Researcher: The target is a bacterial DEAD/DEAH box helicase.

Target sequence: MVETIYEQLKTPKPIEELHQRLNEAGVKWNMSQLQLFLLMDSNIKRTGDLYSAGGNNLNTIILDIVDKVMDGKPIAPIRKIIEYVPNDIIVSAEEISRIAESSGKYILHSNGAVLMRMKN

Starting minibinder sequence: SSARGRRLLRAFEAGDPEARRAVAEYFQSLLRRKGRPVPSVKEIQRILGSSDVSREENIIFVRANIAVRIRQQ

Structure prediction before any mutation:
């Protein structure tokens, strides 16, 4: 139930669209109930008319891919990571390396093409 | 705390005649602590007992809000 709401809020959306998507997913709250829930939940942020929850969806997706490609390896090419990115996500090698380095677990090799597992 | 929330949910599920008001007062008190504009107890009661949805849906709504509050504490 609440997980469905957070899934929908991974992409920012206005309350009318959120209400429609929740009804389609089987959450049959009326508008007043939805408004009260959004007001009460401290994990939901409002920017203008858009509601969202959960932080950087792109960063989370990319880090999960990087972690999987790097599993058990000291080094891996960024091109291999790109191969695992879903076709509907547009991301550059530069963005992938920035996201990977921000985790504190990886560093970009000086050649710009390879991620290395960070030691110490 | 979490015991109060669980007790209120059980009373609401059981159809206790005072439960809707008690849950509404609980929700209002939580909203006041957040410093947000706060609906009246009567307005919240109307939402909790909305005739636009089934009684089961009203129970699901109350359960979801109490569960979220317990997790956030």
């Amino acid at each position: 139930m609440v997980e469905t709401i957070y899934e929908q809020l991974k992409t920012p959306k206005p309350i009318e669209e959120l209400h429609q998507r929740l009804n389609e997913a089987g959450v049959k709250w009326n508008m007043s109930q939805l408004q009260l829930f959004l007001l009460m939940d401290s994990n939901i942020k409002r920017t203008g008319d858009l509601y969202s929850a959960g932080g950087n969806n792109l960063n989370t997706i990319i880090l999960d891919i990087v972690d999987k490609v790097m599993d058990g390896k000291p080094i891996a090419p960024i091109r291999k990571i790109i191969e695992y990115v879903p076709n509907d996500i547009i991301v550059s090698a530069e963005e992938i390396s920035r996201i990977a380095e921000s985790s504190g677990k990886y560093i970009l090799h000086s050649n710009g093409a390879v991620l290395m597992r960070m030691k110490n | 705390s979490s015991a109060r929330g669980r007790r209120l949910l059980r009373a609401f599920e059981a159809g206790d005649p005072e439960a809707r008001r008690a849950v509404a007062e609980y929700f209002q008190s939580l909203l006041r602590r957040k410093g947000r504009p706060v609906p009246s107890v009567k307005e919240i009661q109307r939402i909790l007992g909305s005739s636009d949805v089934s009684r089961e849906e009203n129970i699901i709504f109350v359960r979801a809000n109490i569960a979220v509050r317990i997790r956030q504490q």

Modeller: Every structure and outcome here is a computed prediction, with no binding measurements behind it.

Researcher: What does E18D do in the binder's second helix?

Modeller: It scores about level with the starting design, which remains our baseline. Neither Glu18 nor the shorter Asp18 has a stable contact with the target, and the charge is unchanged.

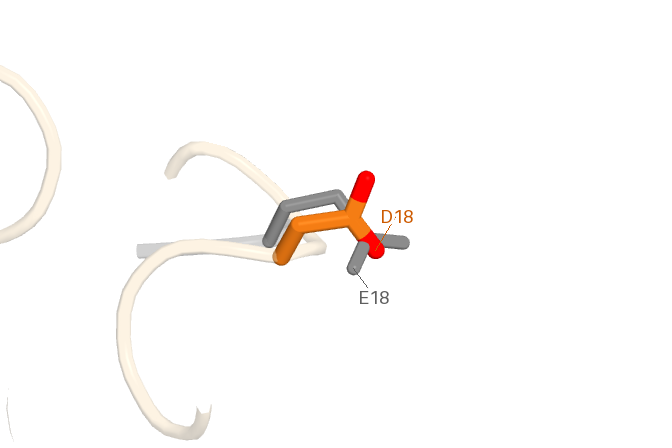
E18D, with the old side chain gray and the new one orange; target residues, blue in close-ups, are too distant to appear here. Here and below, any dashes link polar atoms that lie close in one sampled model; a bond that most other predictions lack is treated as absent in the text.

Researcher: How about I47F with R71Q?

Modeller: That variant is predicted to bind more weakly. Ile47, in binder helix 3, rests against the target's Ser32, Gln33 and Leu36, while Arg71 in helix 4 has no lasting contact. The variant cannot be placed reliably. Crowding by the larger ring is plausible, but the two changes are not separated.

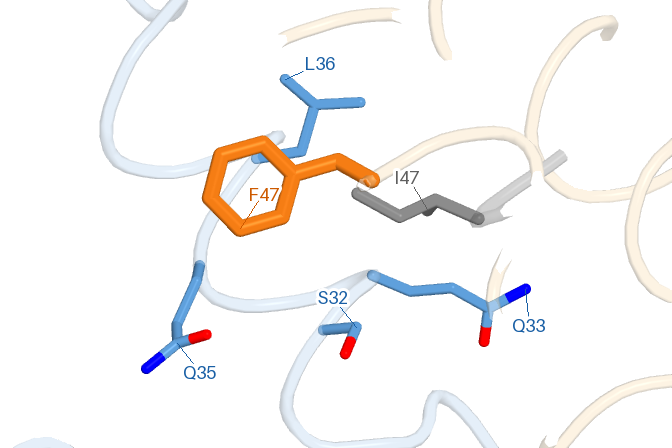
I47F beside target Ser32, Gln33, Gln35 and Leu36.

Researcher: And F61S, in helix 4?

Modeller: It scores far below the baseline. The binder's Phe61 lies against target Trp29, Gln33 and Leu36, and with serine the model finds no convincing arrangement. A small polar side chain probably cannot replace the ring's cover of this largely hydrophobic patch.

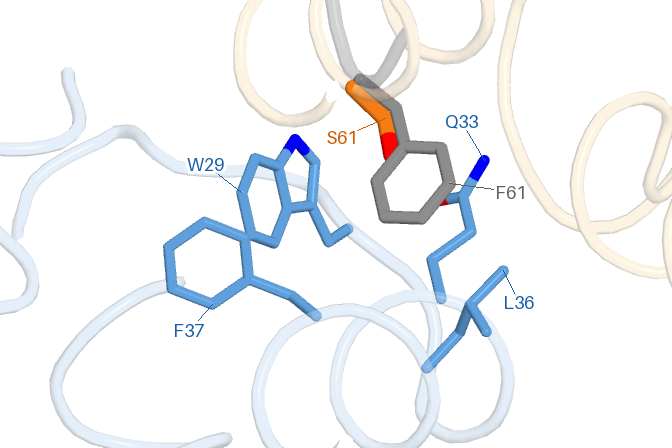
F61S overlaid on the baseline pose, with target Trp29, Gln33, Leu36 and Phe37.

Researcher: What happens with R71F?

Modeller: Predicted binding is essentially unchanged, so Arg71 stays. Neither side chain engages the target consistently. That tolerance hints that I47F was the trouble in the earlier pair.

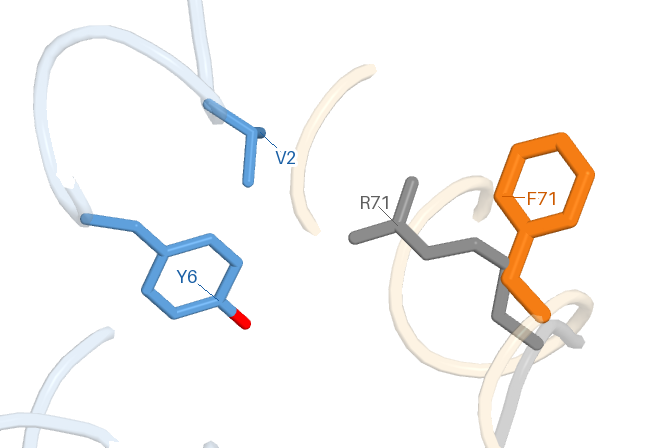
R71F near target Val2 and Tyr6.

Researcher: What about I60E, in the same helix?

Modeller: It is expected to enhance affinity, and Glu60 joins the baseline. Both isoleucine and glutamate lean on target Met1, so the contacts do not explain the gain.

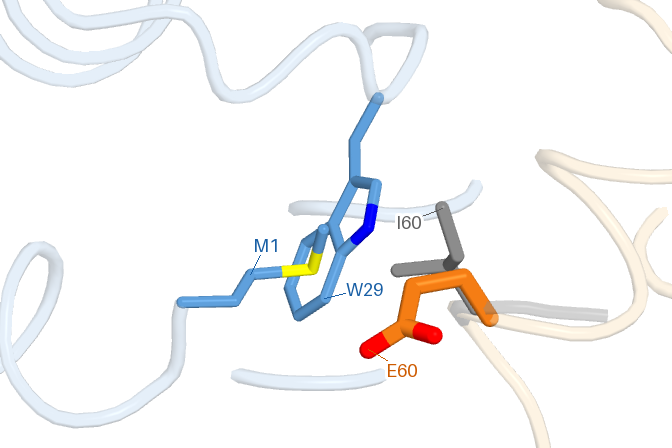
I60E with target Met1 and Trp29.

Researcher: Suppose L30V and D52A come together?

Modeller: They score about the same as the baseline and are not kept. In binder helix 2, Val30 sits against target Met40, which Leu30 only grazes. Loop position 52 just brushes target Asn30 either way. Binder Arg36 gains contacts with target Leu39, and binder Lys34 trades a hydrogen bond to the target's Met40 backbone for one to Ser42, without net benefit.

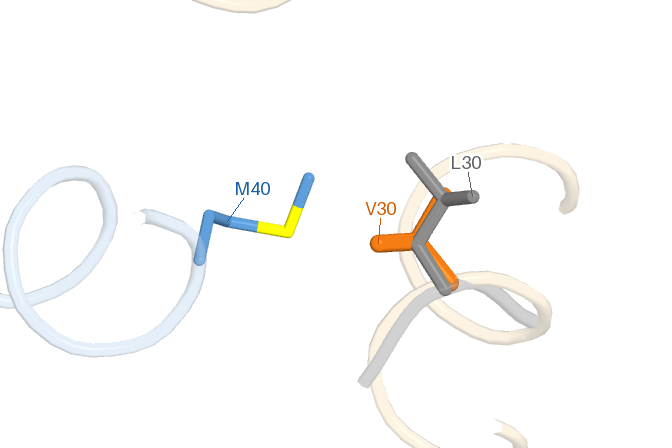
L30V beside target Met40.

Researcher: How does V53F fare, in the loop before helix 4?

Modeller: By the model, it is less likely to bind. Val53 skims target Lys28, Asn30 and Gln33, whereas phenylalanine presses against them and Trp29. However, binder Ser50 and Asn58 lose their hydrogen bonds to target Asn30 and Gln33, and binder Glu57 leaves target Lys28. The added bulk seems to cost more than it contributes.

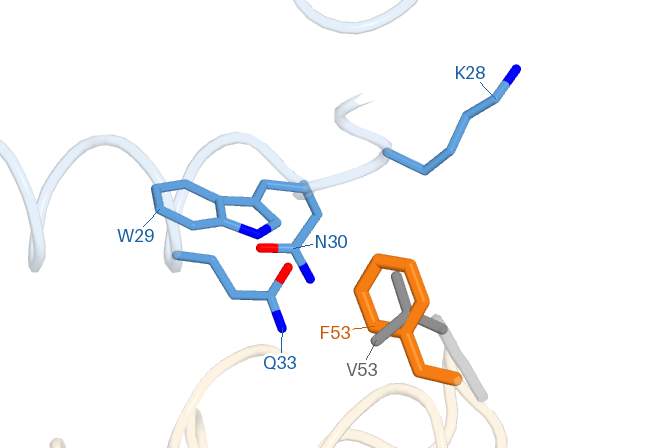
V53F among target Lys28, Trp29, Asn30 and Gln33.

Researcher: And V68H, further along helix 4?

Modeller: It makes little predicted difference, so Val68 remains. Histidine keeps valine's contacts with target Val2 and Phe37 and adds hydrogen bonds to Tyr6 and Asp41, while binder Ala64 loses target Trp29. The new bonds may only repay that loss and the cost of taking polar groups out of water.

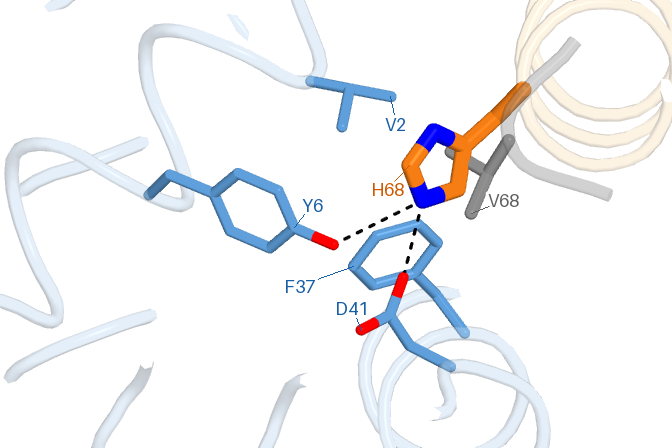
V68H with target Val2, Tyr6, Phe37 and Asp41.

Researcher: What do L30H and K34N do in helix 2?

Modeller: This variant is predicted to bind more tightly, and both changes carry forward. Where Leu30 hardly reaches target Met40, His30 nestles against it and hydrogen-bonds to its backbone. Asn34 gives up lysine's bonds to the target's Leu39 and Met40 backbone and only brushes Ser42. Among other shifts, binder Arg36 and Asp52 gain hydrogen bonds to target Leu39 and Asn30, respectively. Histidine may help by combining packing with a polar bond, though this pair alone cannot assign credit.

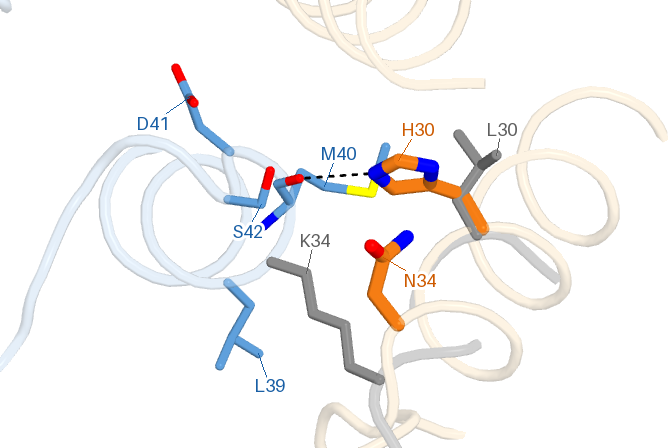
L30H and K34N alongside target Leu39, Met40, Asp41 and Ser42.

Researcher: Back in helix 3, what about I47S?

Modeller: It scores below the baseline. Ser47 hydrogen-bonds to target Ser32 and, through its backbone, to Gln33, but isoleucine's packing against those residues and Leu36 disappears. Nonpolar bulk appears to be worth more here than the added bonds.

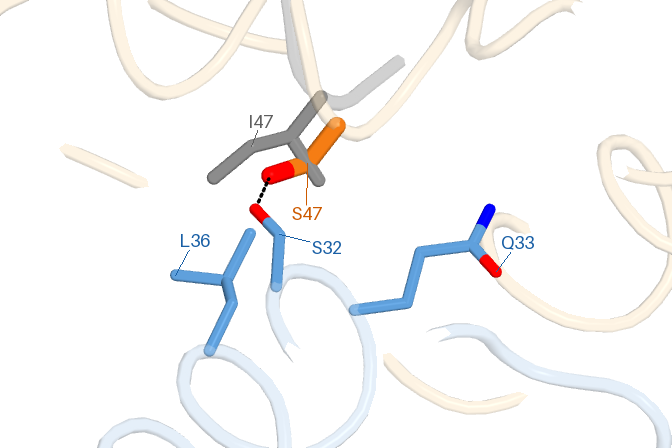
I47S facing target Ser32, Gln33 and Leu36.

Researcher: And R36E combined with Q72V?

Modeller: That is expected to reduce affinity greatly. In the binder's loop, Glu36 forms a salt bridge with target Arg46 in place of arginine's bond to the target's Leu39 backbone. In helix 4, valine cannot make Gln72's hydrogen bonds to target Asp41 and Ser42. The binder shifts, and its His30 loses target Met40. Either change could be responsible, and the salt bridge does not compensate.

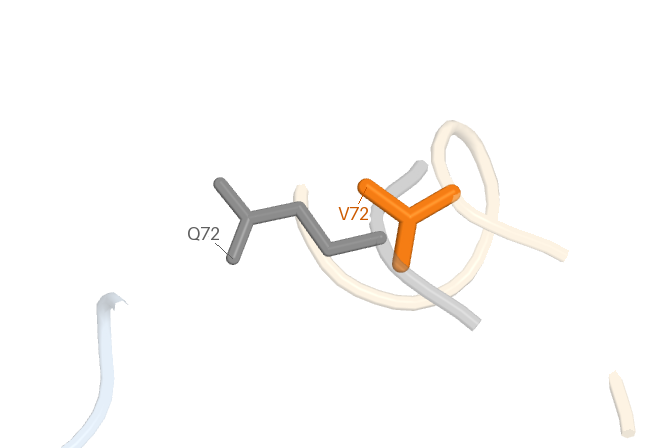
Q72V, with the old binder overlaid on the new pose and no target residue near enough to show.

Researcher: What comes of F27Y with E57F?

Modeller: The pair falls far below the baseline. Binder Phe27, in helix 2, ordinarily contacts target Met40, and Glu57, in helix 4, contacts target Lys28. The variant's placement is too uncertain to show whether the added hydroxyl, the new ring or both are at fault.

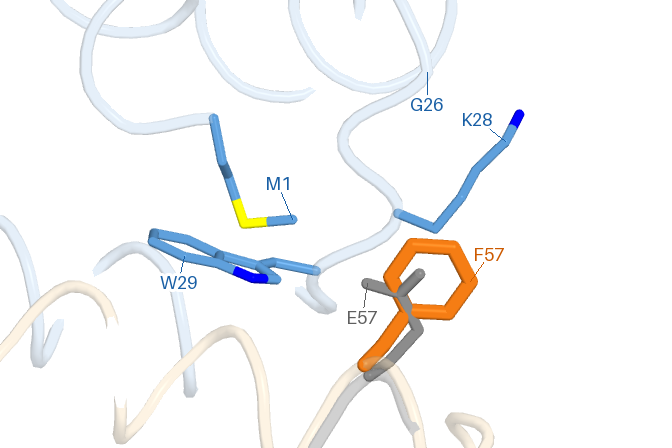
E57F overlaid on the baseline pose, near target Met1, Gly26, Lys28 and Trp29.

Researcher: How about N34P and S50A?

Modeller: Binding is predicted to be much weaker. Ala50 lacks the hydroxyl that bonds to target Asn30, and Pro34 loses asparagine's faint touch on target Ser42. Binder His30 and Arg36 also lose their bonds to the target backbone, and Arg36 approaches the like-charged target Arg46. Proline may distort helix 2, but its effect is not isolated.

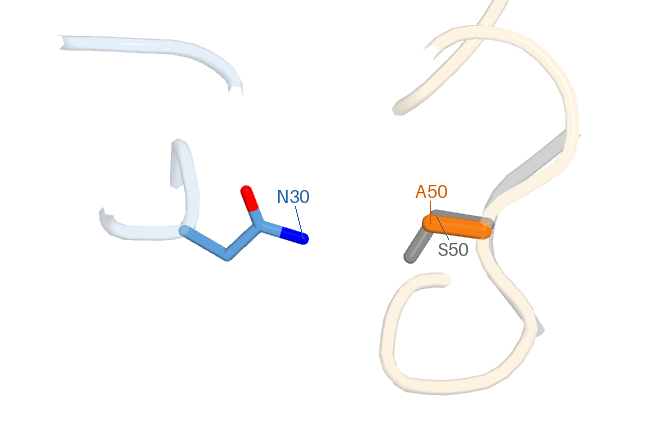
S50A by target Asn30, with the old binder overlaid on the new pose.

Researcher: And S50W alone?

Modeller: It scores below the baseline. Tryptophan lies against target Asn30 instead of hydrogen-bonding to it. Although binder Phe27 and Pro39 gain packing elsewhere, this loop position seems better served by a small polar residue.

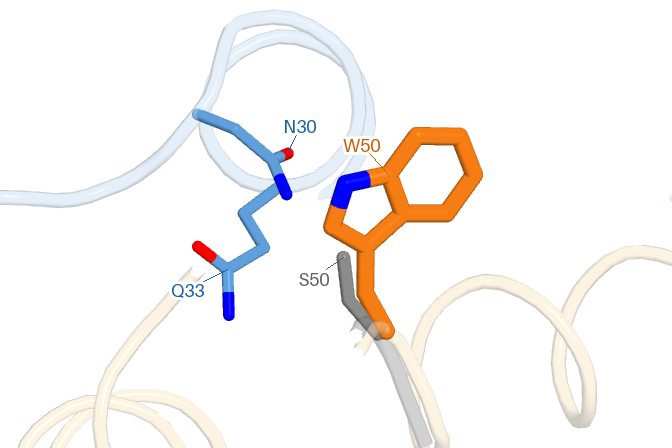
S50W beside target Asn30 and Gln33.

Researcher: What does E57T do?

Modeller: The model makes it more likely to bind, and it becomes the baseline. Glu57 lies along target Lys28, whereas Thr57 meets target Trp29. Its short, branched side chain may fit well against that ring, which binder Phe61 and Ala64 also contact.

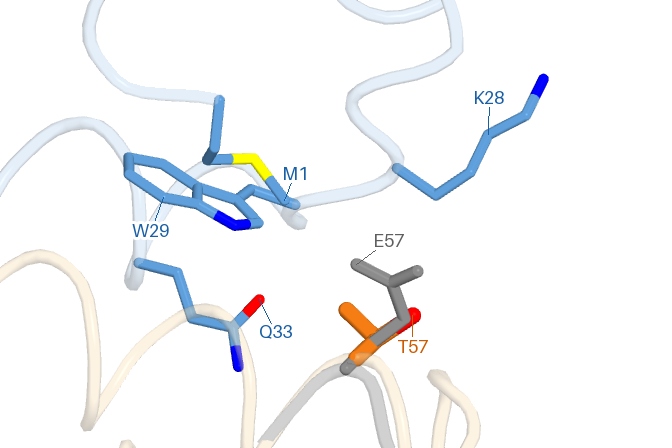
E57T with target Met1, Lys28, Trp29 and Gln33.

Researcher: What if N34K restores the original lysine?

Modeller: The prediction hardly moves, so Asn34 stays. Asparagine now has no persistent contact, and lysine only grazes target Ser42. This suggests that His30 supplies the gain from the L30H and K34N pair.

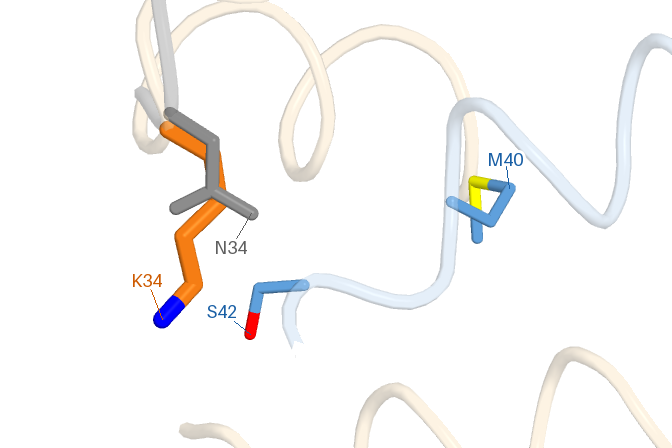
N34K near target Met40 and Ser42.

Researcher: And F27N?

Modeller: It is expected to reduce affinity. Asn27 still touches target Met40, but binder Asn65 loses its contact there, and added contacts with target Leu39 and Gln33 do not make up for it. Methionine's nonpolar side chain probably suits an aromatic ring better than a small amide.

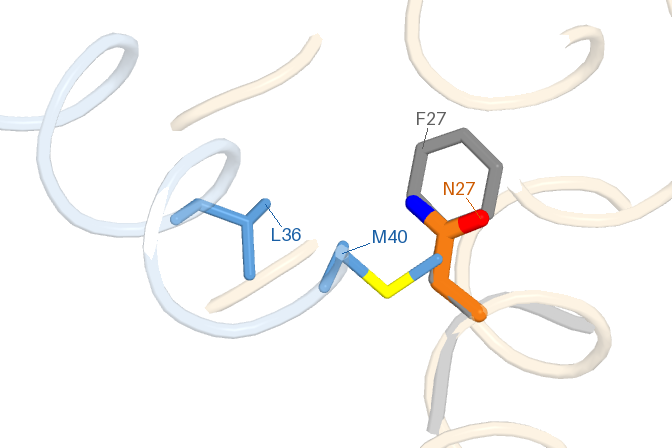
F27N beside target Leu36 and Met40.

Researcher: Which design ranks highest overall?

Modeller: The one carrying L30H, K34N, E57T and I60E. It scores far above the start, with a confidently predicted interface.

Final sequence: SSARGRRLLRAFEAGDPEARRAVAEYFQSHLRRNGRPVPSVKEIQRILGSSDVSRETNIEFVRANIAVRIRQQ

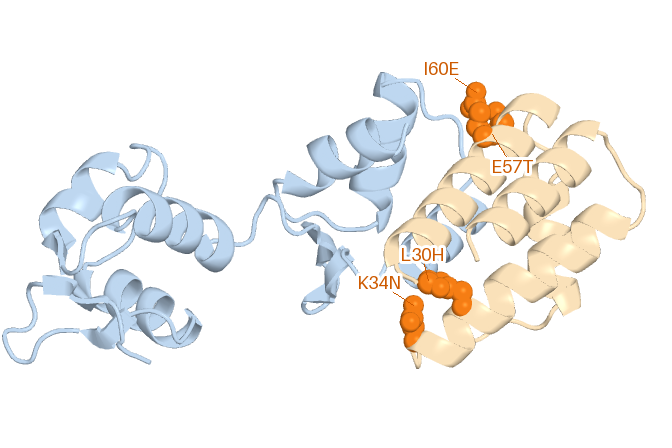
The final complex, with the target pale blue, the binder pale orange and side chains that differ from the start as orange spheres.

Researcher: So what does this target want from a binder?

Modeller: The predictions favor a hydrophobic center: binder Phe61 against target Trp29, Gln33 and Leu36, Ile47 against Ser32, Gln33 and Leu36, and Phe27 and Leu31 around Met40. Small polar replacements at 27, 47 and especially 61 score lower.

Around that center, they favor binder His30 on target Met40, Thr57 on Trp29 and Glu60 by Met1, along with a small hydrogen-bonding Ser50 at target Asn30. The best design also keeps hydrogen bonds from binder Arg36 to the target's Leu39 backbone, Asn58 to Gln33, and Gln72 to Asp41 and Ser42, though none is tested alone. Binder positions 18, 68 and 71 tolerate the single changes tried, and 34 accepts lysine or asparagine.

The predictions argue against large aromatics at binder positions 50 and 53. Phe47, Tyr27, Phe57, Pro34, Ala50, Glu36 and Val72 also deserve caution, though each appears only in a pair. Extra contacts alone are a poor guide, since several variants gain some and still score lower.